Side-chain changes in a minibinder against glucosyl-3-phosphoglycerate phosphatase

The covered surface of this Streptomycetaceae phosphatase consisted of a hydrophobic slot between two β-strands and a neighboring face rimmed with charged residues. The starting 63-residue minibinder slid its C-terminal strand into the slot and laid its first helix across that face.

Target sequence: MAQARRAARLLASLKPDAIVASDLQRAAATAAELAAVTGLPVEHDEALRETYAGEWQGLTHDEILGKYGEQYAAWKRGEPVRRGGGELETEVADRAAPVVLAHADRLPAGGTLVVVSHGGTIRTTIGRLLGLESSYWEGLGGLSNCCWSVLGEGARGWRLMEHNAGTLPEPVLGDDD

Starting binder: VEDEDEDEEIRRFRRRFRRRLYRFAVENGDEEAIEALRKPGRFDVGDLRLRFKPFKIILLAAS

Predicted starting complex, target first:
Amino acid sequence: MAQARRAARLLASLKPDAIVASDLQRAAATAAELAAVTGLPVEHDEALRETYAGEWQGLTHDEILGKYGEQYAAWKRGEPVRRGGGELETEVADRAAPVVLAHADRLPAGGTLVVVSHGGTIRTTIGRLLGLESSYWEGLGGLSNCCWSVLGEGARGWRLMEHNAGTLPEPVLGDDD
Amino acid sequence: VEDEDEDEEIRRFRRRFRRRLYRFAVENGDEEAIEALRKPGRFDVGDLRLRFKPFKIILLAAS
């Protein structure tokens, strides 16, 4: 919760216009921290849930490697894999990216949307919005808890301004002072 | 005391974010955004819509 409150305080200072969140409890709780500071409502959408990972769910990393080692290796190579018999990464992007874009399209000019979701869904959404083939999406790297990435609208589509920000304290020295 | 430290962190965060928006505008050749962000005076990050017209999406990871 302390990480979520810090992220909420920082992101609220940017005066976002809208919040959309996964309906899973951990994302709803994180979004509630942002809503409390901004006064904005949170729209929840199950399309922003984490990747359904089937039989991998509840397993440790070592258990996945032991039981699903080849499946894990194929996924790391960028092959289209249903981890644990669950969703493909492209299926996650197929459900999440349209929701993100629909909310962004309703922003006022120059507006800011905050999407509160989960590491896997965020990474696939970024990959889809940047126009990358899904085999490259793992190369973006994962997001840390209560950290964020920033996309800016460019002339040819979305561009990644920051990835996995918030892992370090803001510098104490006066950068613009 | 703790509230004052948080206010300082927020101010530094907003200044860094403004600089990132400016760099993004320059890198994309967005002359309208460059001009809007260059104007003299203290930049109020809370007025981002007037200063940086392109939409921004922030994707925050839950725990």

All structures and binding effects here were computed, and none has been checked by experiment. Each candidate was made by changing the reference, the best binder so far, and was compared with it.

The first candidate combined F13Y, F55V and A62V, and predicted binding was reduced. Y13 gained hydrogen bonds to the target's W148 and E162 but left its E170. V55 lost the target's A109, while V62 added its T30 and H118. No single change could be blamed, and the starting binder remained the reference.

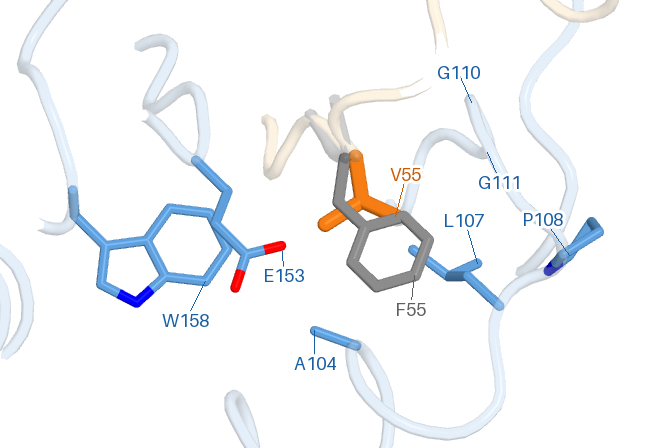
F55V near the target's L107, E153 and W158, with the old side chain gray, the new one orange and target residues blue. Here and below, any dashes link polar atoms that lie close in one sampled model; a bond that most other predictions lack is treated as absent in the text.

With E27D, G46D and F55V, predicted binding improved. E27 had lacked a stable partner, whereas the shorter D27 formed a salt bridge with the target's R159, a plausible source of the gain. D46, like the glycine, made no lasting contact, and V55 still lay against the target's L107 and W158. All three changes entered the reference.

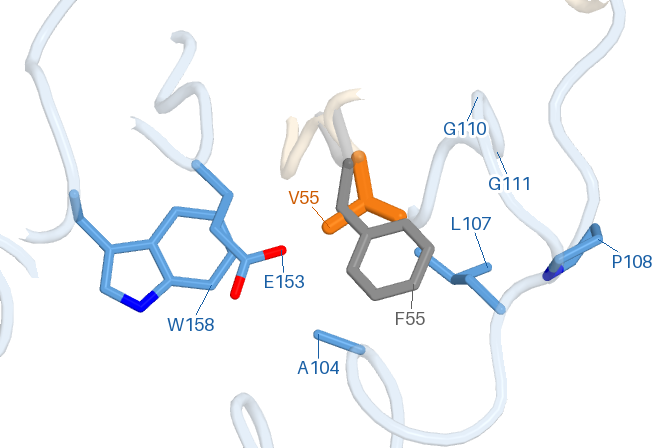
F55V beside the target's L107, E153 and W158.

F13P, F43V and A61P together had a negative predicted effect. The binder shifted, and positions 13 and 43 both left the target's L14. P61 lost the backbone hydrogen bond to the target's C147. Proline has no amide hydrogen to donate, so it may have suited neither mid-helix nor paired strand.

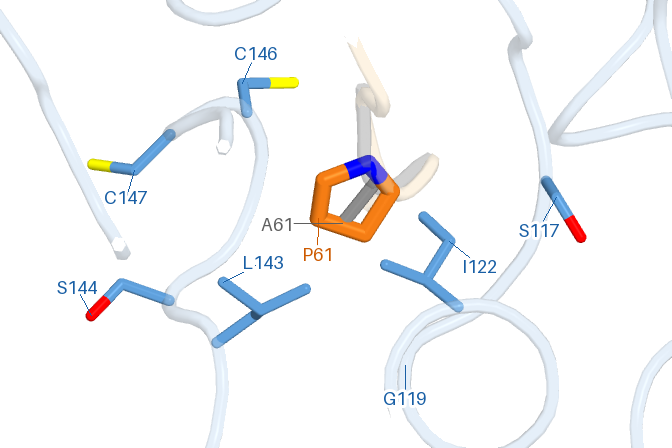
A61P among the target's I122, L143, C146 and C147.

K56L alone left predicted binding essentially unchanged. Leucine gave up lysine's hydrogen bond to the target's G110 backbone, reached its M161 and preserved the strand pairing. The exchange appeared roughly even, and the reference kept K56.

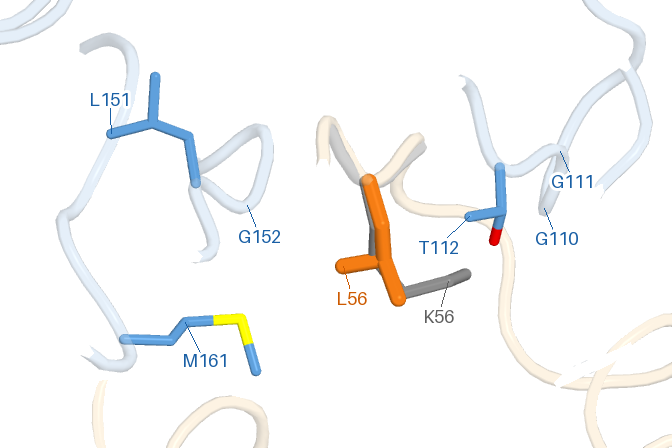
K56L near the target's G110, T112 and M161.

Predicted binding fell sharply with F17S. Phenylalanine had rested on the target's L14, which serine only grazed. The small polar side chain probably left this hydrophobic patch poorly covered.

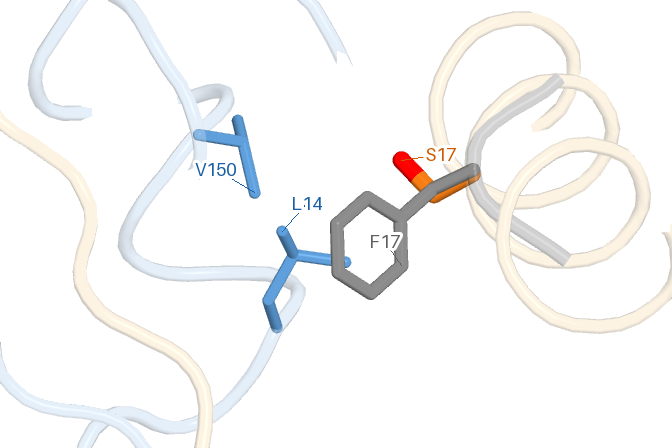
F17S opposite the target's L14 and V150.

R15N, F17L and D27E also gave a strongly negative predicted effect. R15 had hardly engaged the target, L17 still met its L14, and E27 retained the salt bridge to its R159, though with less packing. These modest differences did not explain so large a drop.

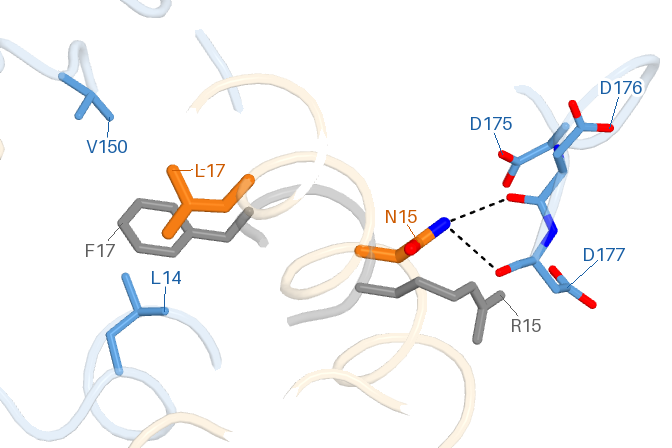
F17L and R15N with the target's L14, V150 and D175.

For N28E, the predicted effect was positive. Asparagine had only brushed the target's loop at G154 and A155. Glutamate lay against that glycine, hydrogen-bonded to the alanine's backbone and formed a salt bridge with the target's R159. Its extra reach and negative charge likely both helped, and E28 joined the reference.

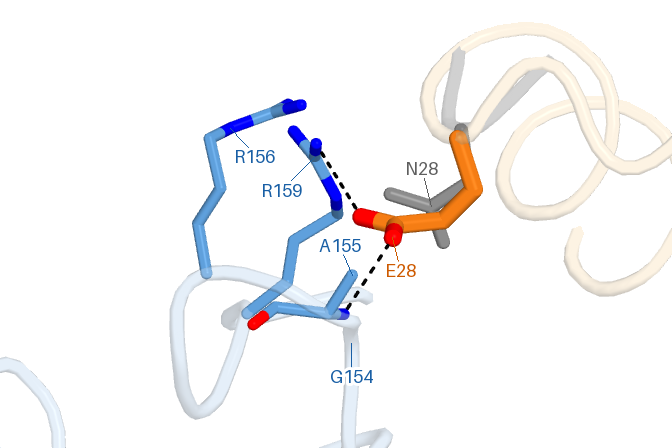
N28E beside the target's G154, A155 and R159.

I58S greatly reduced predicted binding. Isoleucine had nestled among the target's L11, T112, V114, W148 and V150. Serine kept the backbone hydrogen bonds but lost all that packing, suggesting that strand pairing could not make up for an unfilled pocket.

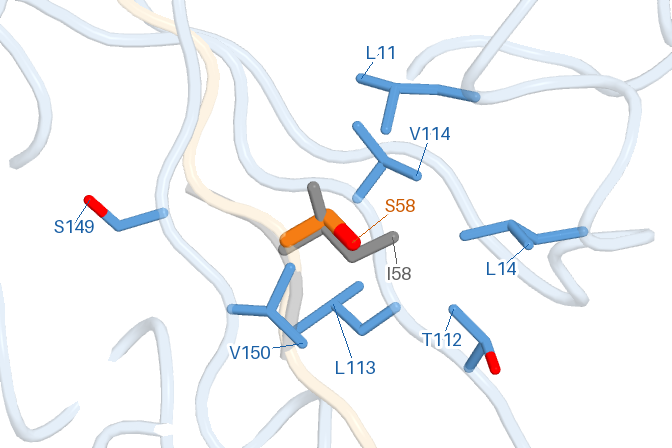
I58S among the target's L11, T112, V114 and V150.

The next candidate carried F13L, F24V, D27R and I58V, and predicted binding was much reduced. The binder moved, with L13 and V24 leaving the sites their aromatic predecessors had covered. R27 lost the salt bridge to the target's R159, as expected for a reversed charge, and V58 no longer reached its T112 or V150. Any of these losses could have contributed.

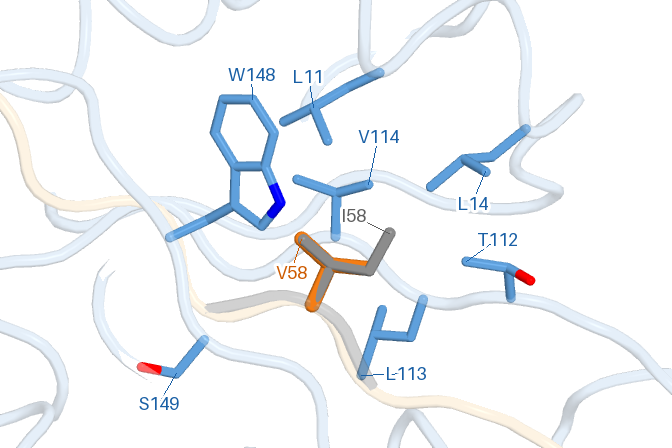
I58V with the target's L11, T112, V114 and W148.

Predicted binding was about unchanged by F43L, V45P and A62V. Neither residue at 43 held a lasting contact, and P45 added the target's L14 to the K15 that valine had touched. V62 gained the target's T30 and a backbone hydrogen bond to its H118, but the binder's L60 lost T30, perhaps offsetting this. The reference stayed as it was.

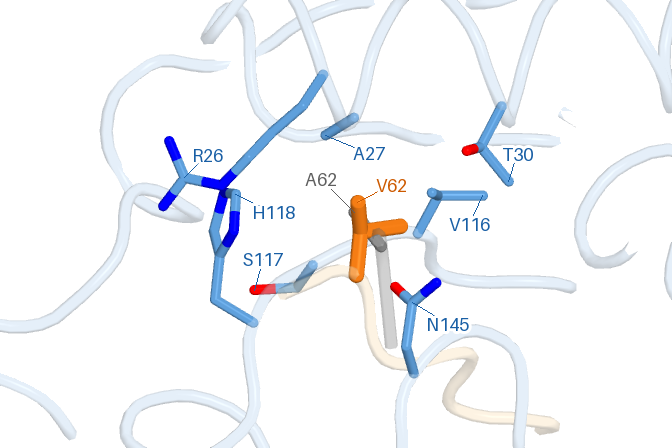
A62V near the target's R26, A27, T30 and H118.

Combining E9W, D27Q, R49S and A62R had a large negative predicted effect. The first three changes removed salt bridges to the target's R6 and R9, its R159 and its D17, respectively. R62 made new hydrogen bonds to the target's R26, T30 and N145, so a richer local network was evidently no guarantee of overall gain.

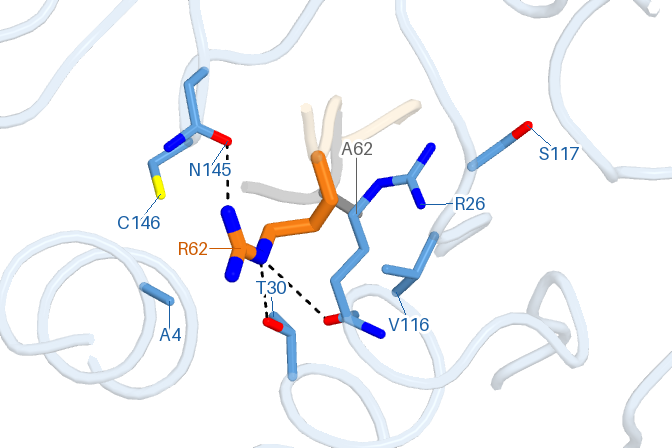
A62R with the target's R26, T30, N145 and C146.

E28L reduced predicted binding. Leucine could form neither glutamate's salt bridge to the target's R159 nor its hydrogen bond to the A155 backbone, and it scarcely met that loop. Like the earlier asparagine, it pointed to the value of an acidic group here.

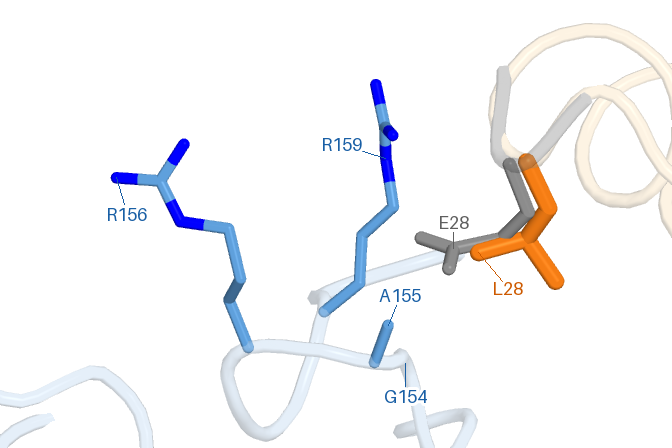
E28L beside the target's G154, A155 and R159.

With R14Q, R20H, D27P and L60V, predicted binding dropped steeply. Q14 stayed on the target's S13, and H20 replaced a salt bridge to its E162 with a hydrogen bond. Both P27 and the neighboring E28 lost the target's R159. V60 kept the target's V116 and W148 but lost its L11, T30, C146 and C147. Damage to both helix and strand seemed likely.

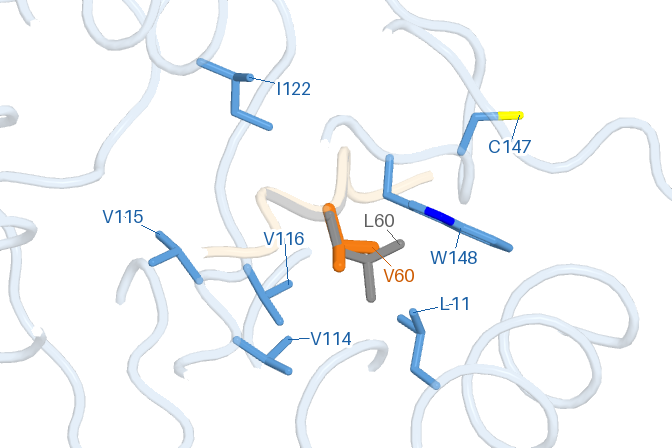
L60V among the target's L11, V116, C147 and W148.

The predicted effect of F52I, P54G, K56L and A62V was about neutral. Position 52 stayed marginal, while G54 gained a backbone hydrogen bond to the target's G110. L56 again traded its bond to that glycine for the target's M161, and V62 again reached its T30 and H118. None of these changes was retained.

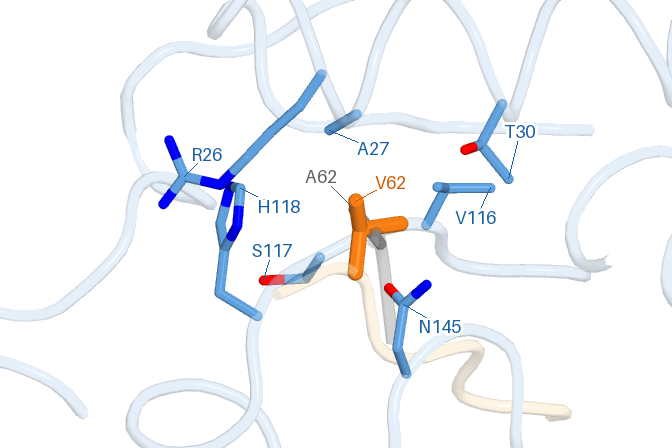
A62V beside the target's R26, T30 and H118.

R20V, D27Q, I58T and L60S markedly reduced predicted binding. The salt bridges to the target's E162 and R159 disappeared. T58 held only the target's L11 and W148 from isoleucine's pocket, and S60 lost all of leucine's packing. Strand pairing survived, again suggesting that it was insufficient alone.

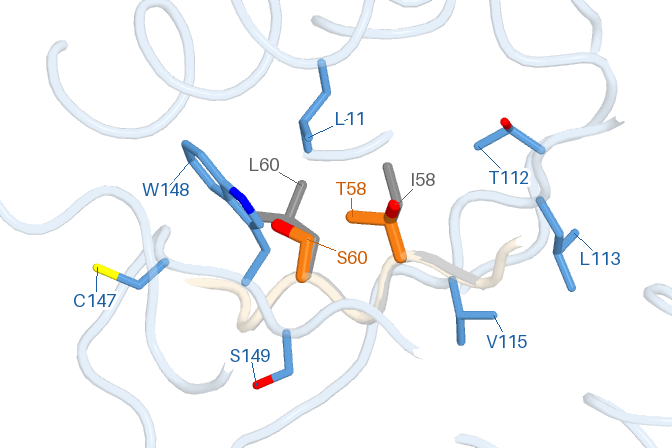
I58T and L60S near the target's L11, V115, C147 and W148.

Predicted binding improved with E8P, R12A, V45P and A62V, and all were kept. Position 8 remained without a stable contact, position 12 only skimmed the target's E170 and P171, and P45 stayed on its K15. V62 made its usual additions at the target's T30 and H118. V45P and A62V had already appeared together without benefit, so the changes near the helix start may have mattered, though their contacts did not show how.

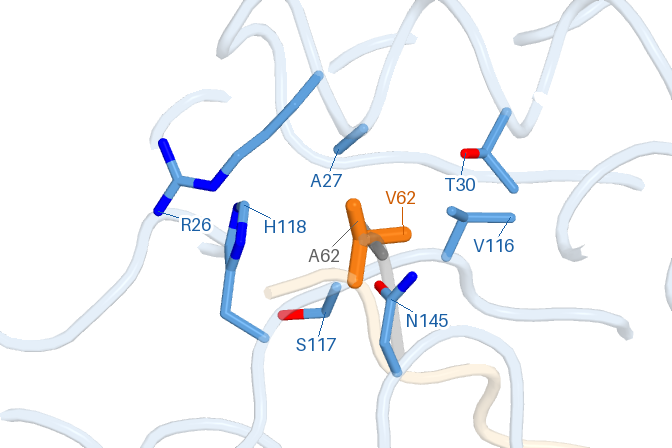
A62V with the target's R26, A27, T30 and H118.

This candidate was the best overall, with a confidently modeled interface and much improved predicted binding over the start. It carried E8P, R12A, E27D, N28E, V45P, G46D, F55V and A62V.

Final binder: VEDEDEDPEIRAFRRRFRRRLYRFAVDEGDEEAIEALRKPGRFDPDDLRLRFKPVKIILLAVS

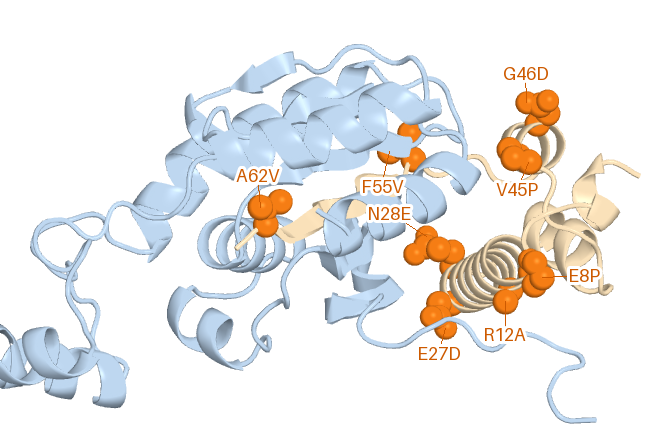
The final complex, with the target pale blue, the binder pale orange and side chains that differ from the start as orange spheres.

Overall, the predictions favored a strand paired along both walls of the slot and filled out with hydrophobic side chains. The evidence was clearest for binder I58, with support from combined changes for L60, while I57 and L59 went untested. On the helix, they favored phenylalanine at 17 over the target's L14 and, less certainly, at 13 and 24. Charges were best matched to the rim: binder E28 and probably D27 near the target's R159, with more tentative support for E9 facing its R6 and R9, R20 facing its E162, and R49 facing its D17. Binder positions 55, 56 and 62 tolerated some variation. The predictions argued against small polar residues at hydrophobic anchors, removing or reversing paired charges, and probably proline in mid-helix or within the paired strand.